Designing an antibody Fv against the regulatory protein RecX

The target is RecX from Erysipelotrichaceae, possibly a single domain of it: MDQRSRNRAACRKKLIVALVKRGFPAEFGQVIADQLGTEMTMKRMISYLHHDGVYSAEEIVDEMLAILAERDSWQRKHIAEYNNRKYNDLLNFGLGSEDEDEQ

The starting heavy chain (HC) and light chain (LC), each numbered sequentially, are: VH: EVKLVESGGGLVAPGGSLKLSCAASGFTIGDSRMSWVRQTPEKRLEWVAYIRPMRDKAYYPDTVKGRFTISRDNAKNTLYLQMSSLKSEDTAIYYCIREENDYVYWGQGTTLTVSS VL: DVLMTQTPLSLPVSLGDQASISCRSSQTLQLGNGNNLLEWYLQKPGQSPKLLIYRASNRQSGVPDRFSGSGSGTDFTLKISRVEAEDLGVYYCFQQYSSSRTFGGGTKLEIK

The two are predicted to dock like this:
Amino acid sequence: MDQRSRNRAACRKKLIVALVKRGFPAEFGQVIADQLGTEMTMKRMISYLHHDGVYSAEEIVDEMLAILAERDSWQRKHIAEYNNRKYNDLLNFGLGSEDEDEQ
Amino acid sequence: EVKLVESGGGLVAPGGSLKLSCAASGFTIGDSRMSWVRQTPEKRLEWVAYIRPMRDKAYYPDTVKGRFTISRDNAKNTLYLQMSSLKSEDTAIYYCIREENDYVYWGQGTTLTVSS
Amino acid sequence: DVLMTQTPLSLPVSLGDQASISCRSSQTLQLGNGNNLLEWYLQKPGQSPKLLIYRASNRQSGVPDRFSGSGSGTDFTLKISRVEAEDLGVYYCFQQYSSSRTFGGGTKLEIK
Repeated sequence: MDQRSRNRAACRKKLIVALVKRGFPAEFGQVIADQLGTEMTMKRMISYLHHDGVYSAEEIVDEMLAILAERDSWQRKHIAEYNNRKYNDLLNFGLGSEDEDEQ
Repeated sequence: EVKLVESGGGLVAPGGSLKLSCAASGFTIGDSRMSWVRQTPEKRLEWVAYIRPMRDKAYYPDTVKGRFTISRDNAKNTLYLQMSSLKSEDTAIYYCIREENDYVYWGQGTTLTVSS
Repeated sequence: DVLMTQTPLSLPVSLGDQASISCRSSQTLQLGNGNNLLEWYLQKPGQSPKLLIYRASNRQSGVPDRFSGSGSGTDFTLKISRVEAEDLGVYYCFQQYSSSRTFGGGTKLEIK
């Protein structure tokens, strides 16, 4: 029905399974997935977990925080660029564009 | 063929600084778990730095934290260890390490001597 | 930090003897999936250390089957069923369970 919700739920399950395969409790995987929250951020964590080697819980949390920080930075840059264009449009044409969201 | 070649070791006075290099071939250093491990004259092995794949975040034991910095240059496929405030107990052979699930690759080592 | 205690510090043997080396950690090295994040290394004279055993019990490719690793949690053992001259050197255990990785102090396997 809602394709985006189905895709997010499938990605959440895949991430939890990947962390359980690495030896972490499912509850840890649930917290990581819920903190990431979106398909895009969870896919980035899944991609990180494909690298060879042993991971500690600290490393997983650090990667999660890094992914979220990059998304937040990207969102702030896009909001600033949108607001700048909207402001310039108001100065030049009197109307602005609608806001954009990053998923 | 995976190859790790350390360089930059030498004699340094206490309080001095030195930068070690590890030239990597046969793999992409940015995608790998990379470490520095040292062996003291007493033959003890001590982990001194670890850099995780894809990120600049690094981990250090308390004995070197704040004095040593691991880094990499992906364009040159080279790992570094910047050392400062060197002490006599930092005298060791320094090995560059690459980890895989089922393999661990060690370089040949480069020797740092900290002496007055 | 996870403390790694190896015993004995020195293990004199005759060629053909069985040898046993112990490693004990200050906390568990076992993940929820049952894997133990403990490795065994051998350093022969004049060489860099080489991996023998990973995940406590898995032999690295090319390691003879006279080497076996066992144990879980905090207690681990490396056994050599028939010591050969090429097995002489210093053995180290190593943990990767925490991001602060540590080696054992080493066990020198040497001729009586």

Every structure and every statement about binding here is a computational prediction, not a measurement.

1. HC D102N leaves predicted binding essentially unchanged. This CDR-H3 position makes no steady contact with the target as either Asp or Asn, which may explain why removing its negative charge matters so little. Nearby, HC Pro53 stops resting against target His51. The starting design remains the reference, the best design so far, on which each mutant is built and against which it is judged.

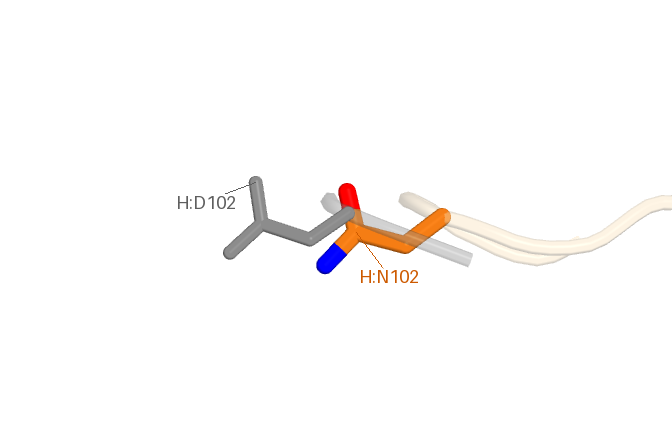
HC D102N, with no target residue near enough to draw; close-ups show old side chains in gray, new ones in orange and target residues in blue. Here and below, any dashes link polar atoms that lie close in one sampled model; the text follows the consensus of the predictions, so the two can differ.

2. LC G32L with LC S99K is expected to hurt. In the reference, LC Gly32 in CDR-L1 makes a backbone-to-backbone hydrogen bond with target Gly23, and LC Ser99 in CDR-L3 hydrogen-bonds to target Glu58. The mutant cannot be placed reliably on the target. Leucine may restrict a backbone that needs glycine's freedom, or lysine may be too long for the site, but the two effects cannot be separated.

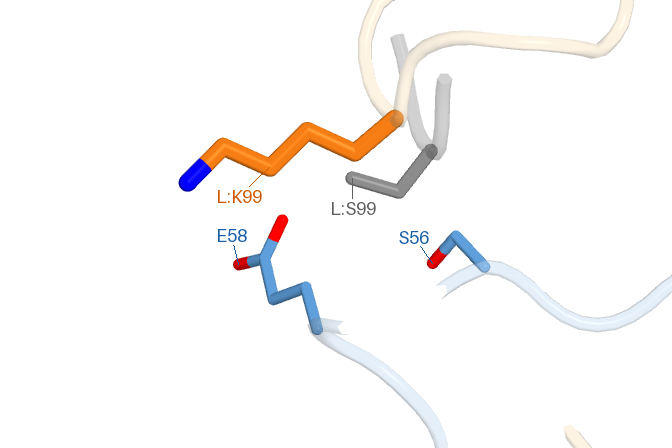
LC S99K, overlaid on the reference pose, with target Ser56 and Glu58.

3. With LC S99N alone, predicted binding is stronger. Serine bonds only to target Glu58, whereas asparagine keeps that hydrogen bond, lies against the glutamate and adds a bond to target Ser56. The slightly longer amide seems able to bridge both partners. HC Arg55 loses its contact with target Ala66, but the mutant comes out ahead and becomes the reference.

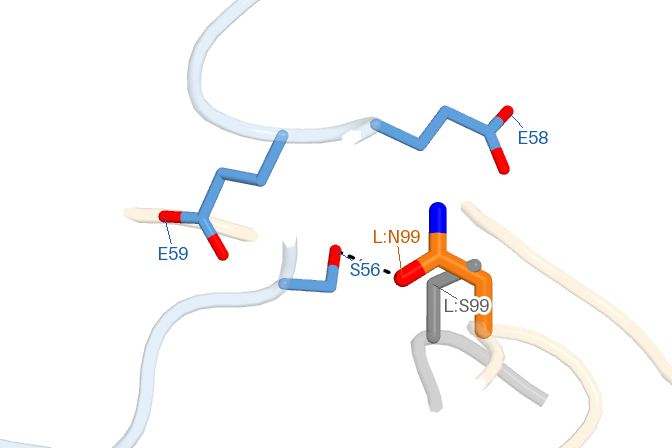
LC S99N with target Ser56, Glu58 and Glu59.

4. HC R33F is expected to hurt badly. HC Arg33 in CDR-H1 forms a salt bridge with target Glu59, hydrogen-bonds to the backbone of target Asp52, and lies along target Gly53 and Tyr55. Phenylalanine offers bulk but neither charge nor side-chain hydrogen bonds, which probably explains why no dependable binding pose emerges.

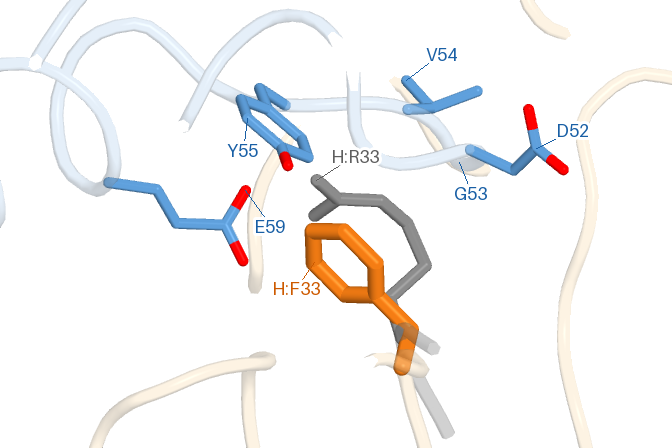
HC R33F with target Asp52, Gly53, Val54, Tyr55 and Glu59.

5. HC Y103N together with HC V104A is expected to help. Neither CDR-H3 position touches the target consistently, before or after, so contacts do not explain the gain. Smaller side chains might alter how the loop sits, though neither substitution can be credited individually. Both join LC Asn99 in the new reference.

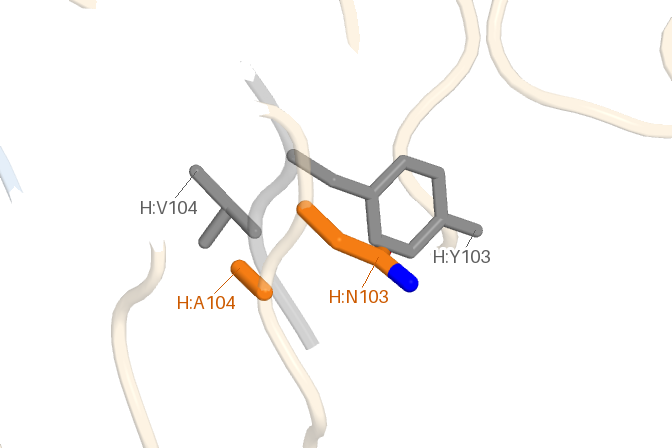
HC Y103N and V104A, with no target residue near enough to draw.

6. For HC R52F, predicted binding is weaker. HC Arg52 in CDR-H2 hydrogen-bonds to target Tyr48 and stretches across target Glu59, Asp62 and Glu63, forming a salt bridge with the last. Phenylalanine touches only target Tyr48 and Glu59, and a neutral ring seems a poor match for this acidic helix face. HC Arg55 gains packing against target Glu63, but hydrogen bonds disappear between HC Arg33 and target Tyr55, and between LC Asn33 and the backbone of target Lys21.

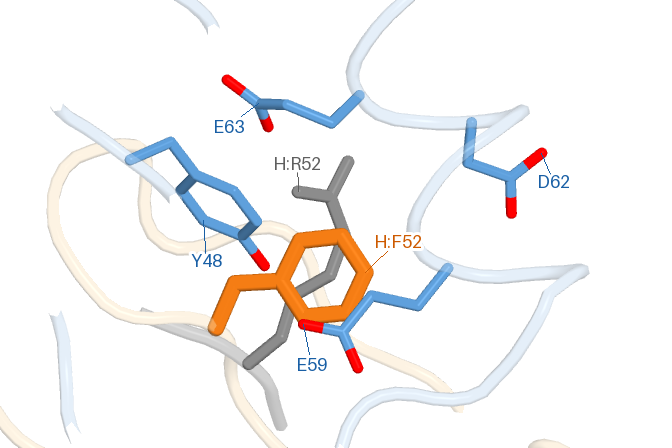
HC R52F with target Tyr48, Glu59, Asp62 and Glu63.

7. Pairing HC A58G with LC Q60A strengthens predicted binding. These positions, in CDR-H2 and CDR-L2 respectively, have no lasting contact with the target in either design. The benefit is presumably indirect, perhaps through loop flexibility, and could come from either substitution. Both are carried forward into the reference.

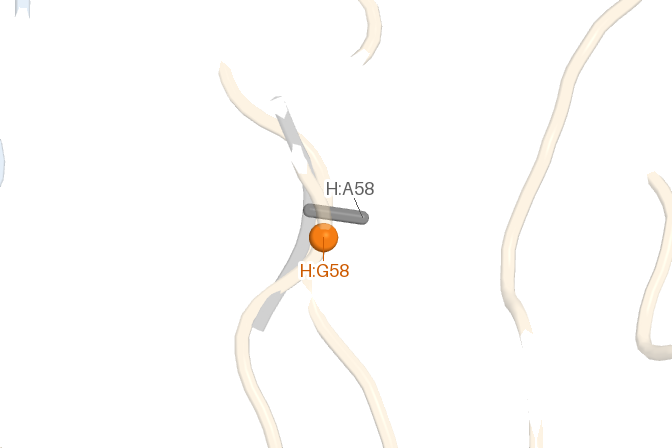
HC A58G, with no target residue near enough to draw.

8. HC M54N with HC E100L makes predicted binding much weaker. HC Met54 in CDR-H2 rests on target His51, which the shorter asparagine only grazes. In CDR-H3, leucine keeps the contact that HC Glu100 makes with target Asp52 and removes a pairing of like charges, which looks attractive on paper. Any such benefit may be outweighed by the lost methionine packing, or the glutamate may support its own loop. HC Arg52 also trades its hydrogen bond to target Tyr48 for simple packing and a bond to the backbone of target Asp62.

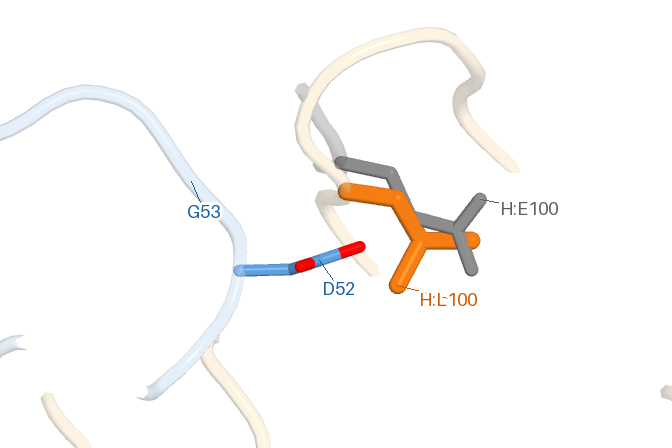
HC E100L with target Asp52 and Gly53.

9. A large loss in predicted binding follows HC N101V. HC Asn101 in CDR-H3 hydrogen-bonds to target Arg22, Asp52 and the backbone of Gly53, while its own backbone makes a further bond to target Asp52. An amide can both donate and accept hydrogen bonds, and valine's side chain can do neither. The mutant has no reliable pose, suggesting that this network helps anchor the antibody.

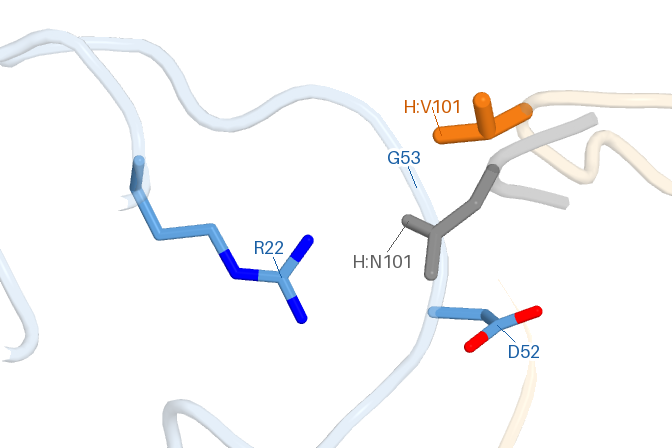
HC N101V, overlaid on the reference pose, with target Arg22, Asp52 and Gly53.

10. HC R33S with HC K57H is expected to hurt considerably. Serine only brushes target Asp52, Gly53 and Tyr55, and the salt bridge to target Glu59 is gone. In CDR-H2, HC Lys57 forms a salt bridge with target Asp62, whereas histidine makes no steady contact. HC Arg52 also shifts toward target Val54 and Tyr55, giving up contacts with target Tyr48, Asp62 and Glu63. Removing two positive charges from an acidic site is a likely cause, though each one's share is unknown.

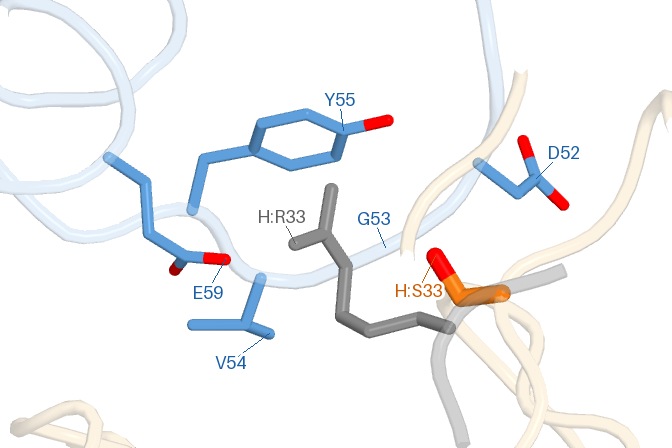
HC R33S with target Asp52, Gly53, Val54, Tyr55 and Glu59.

11. Predicted binding is far weaker with HC R33Y. Tyrosine keeps none of the arginine's contacts and settles against target His51 as the pose shifts. Some contacts appear, including a hydrogen bond from HC Asn101 to the backbone of target His50, but HC Pro53 leaves target Tyr48 and His51. Phenylalanine, serine and tyrosine all lack arginine's combination of reach and positive charge, which this position appears to need.

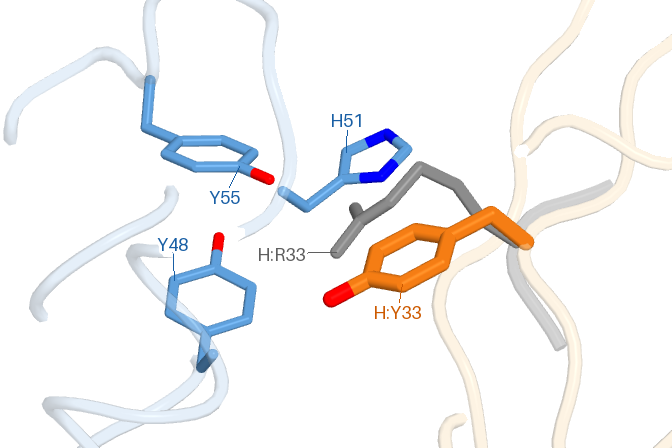
HC R33Y, with the reference binder overlaid on the new pose, and target Tyr48, His51 and Tyr55.

12. HC R52K combined with LC L31Y sharply weakens predicted binding. The mutant yields no trustworthy pose. Lysine preserves the charge but lacks the broad guanidinium group that may let HC Arg52 engage target Tyr48 and Glu63 together. Tyrosine could also crowd the spot where LC Leu31, in CDR-L1, sits against target Gly23. This pair therefore does not show whether lysine alone would be tolerated.

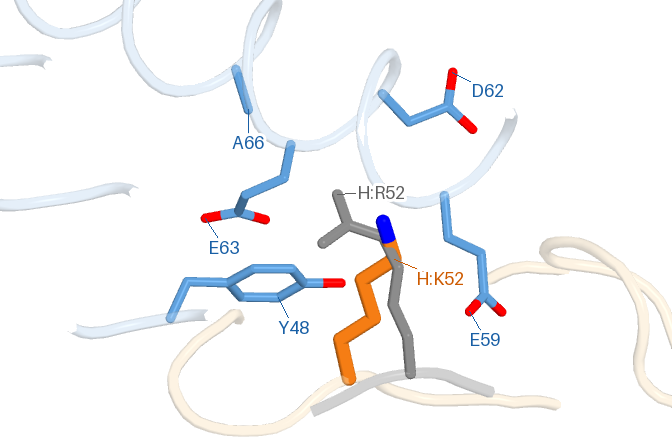
HC R52K with target Tyr48, Glu59, Asp62, Glu63 and Ala66.

13. LC N33L is expected to hurt greatly. LC Asn33 in CDR-L1 hydrogen-bonds to the backbone of target Lys21 and nestles against target Gly23, where a helix gives way to a loop. Leucine is similar in size, yet the mutant cannot be positioned with confidence. The amide's hydrogen bonding thus seems to matter more than filling the space.

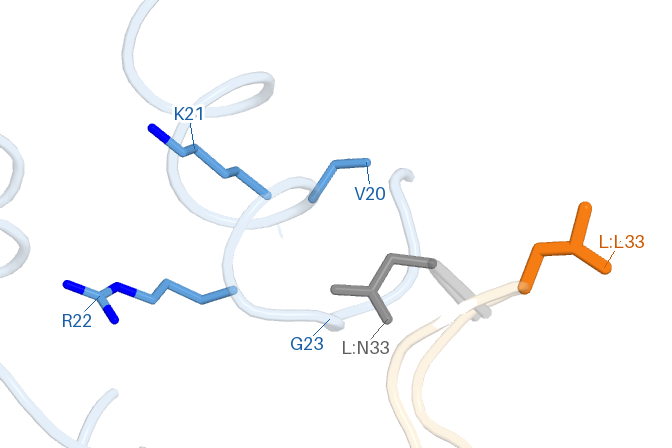
LC N33L, overlaid on the reference pose, with target Val20, Lys21, Arg22 and Gly23.

14. With HC R52T and LC N99Y, predicted binding is weaker. Threonine reaches only target Glu59, losing the arginine's bonds to target Tyr48 and Glu63. Tyrosine lies against target Glu58 without asparagine's hydrogen bonds to that residue and target Ser56. HC Arg55 also loses its salt bridge with target Glu70. Either substitution could be responsible, and new packing by HC Met54 on target Tyr48 and HC Tyr59 on target Glu59 apparently does not compensate.

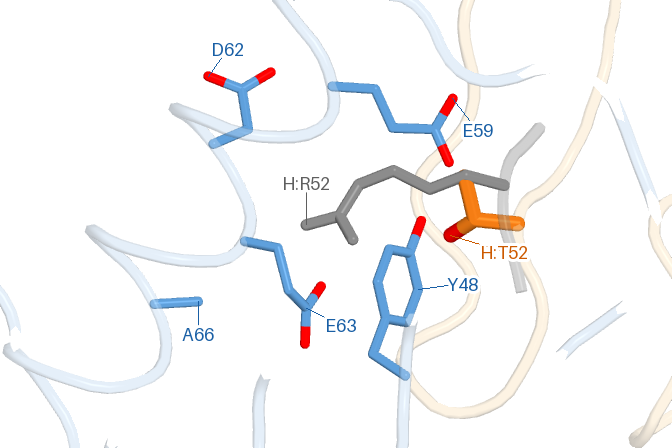
HC R52T with target Tyr48, Glu59, Asp62, Glu63 and Ala66.

15. LC L37I makes no appreciable difference to predicted binding. At this CDR-L1 position, leucine and isoleucine both rest on target Val54. The small hydrophobic contact seems to accept either branching pattern, and the reference keeps its leucine.

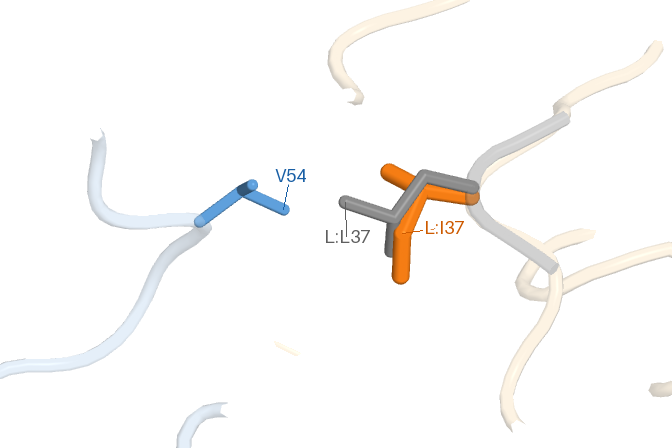
LC L37I with target Val54.

16. LC L31R with LC L37P leaves predicted binding much weaker. The two leucines contact target Gly23 and Val54 respectively, and without them no convincing pose is found. Arginine may bring an unwelcome charge near target Arg22, while proline may distort CDR-L1 and offer target Val54 less surface. Neither can be blamed alone.

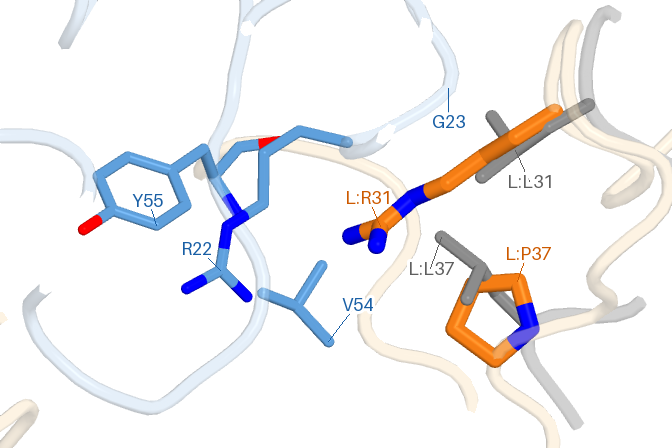
LC L31R and L37P, overlaid on the reference pose, with target Arg22, Gly23, Val54 and Tyr55.

The best design overall is mutant 7, which carries HC A58G, Y103N and V104A and LC Q60A and S99N. Its predicted binding is far stronger than that of the starting design, although confidence in the modelled interface is only moderate. Its sequence is: VH: EVKLVESGGGLVAPGGSLKLSCAASGFTIGDSRMSWVRQTPEKRLEWVAYIRPMRDKGYYPDTVKGRFTISRDNAKNTLYLQMSSLKSEDTAIYYCIREENDNAYWGQGTTLTVSS VL: DVLMTQTPLSLPVSLGDQASISCRSSQTLQLGNGNNLLEWYLQKPGQSPKLLIYRASNRASGVPDRFSGSGSGTDFTLKISRVEAEDLGVYYCFQQYSNSRTFGGGTKLEIK

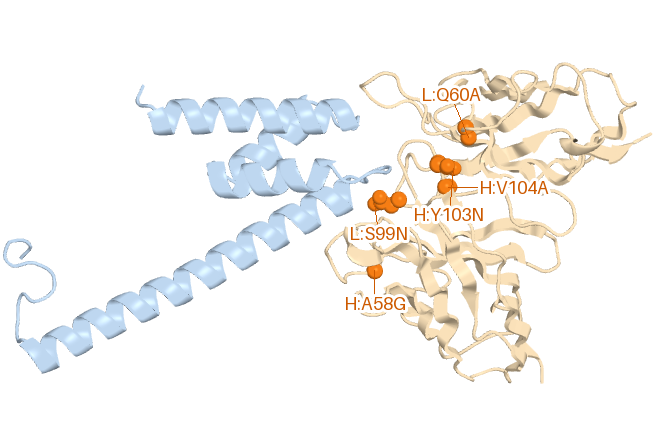
The final complex, with the target in pale blue, the binder in pale orange and side chains that differ from the start as orange spheres.

Against this target, the predictions favor long, positively charged side chains facing the acidic helix. HC Arg33 pairs with target Glu59 and HC Arg52 with target Glu63, and substituting an aromatic ring at either position weakens predicted binding. HC Lys57 adds a salt bridge to target Asp62 and HC Arg55 to target Glu63 and Glu70, although their individual contributions are untested.

The predictions also favor asparagine at three polar sites: HC 101 for target Arg22, Asp52 and Gly53, LC 33 for the backbone of target Lys21, and LC 99 for target Ser56 and Glu58. Medium-sized hydrophobic residues complete the interface, with HC Met54 on target His51, LC Leu31 on target Gly23, and leucine or isoleucine at LC 37 on target Val54. Smaller side chains at certain positions without target contacts are favored too, but only as tested in pairs and for unclear reasons. Above all, the predictions argue against giving up a salt bridge or a well-placed amide for nonpolar bulk.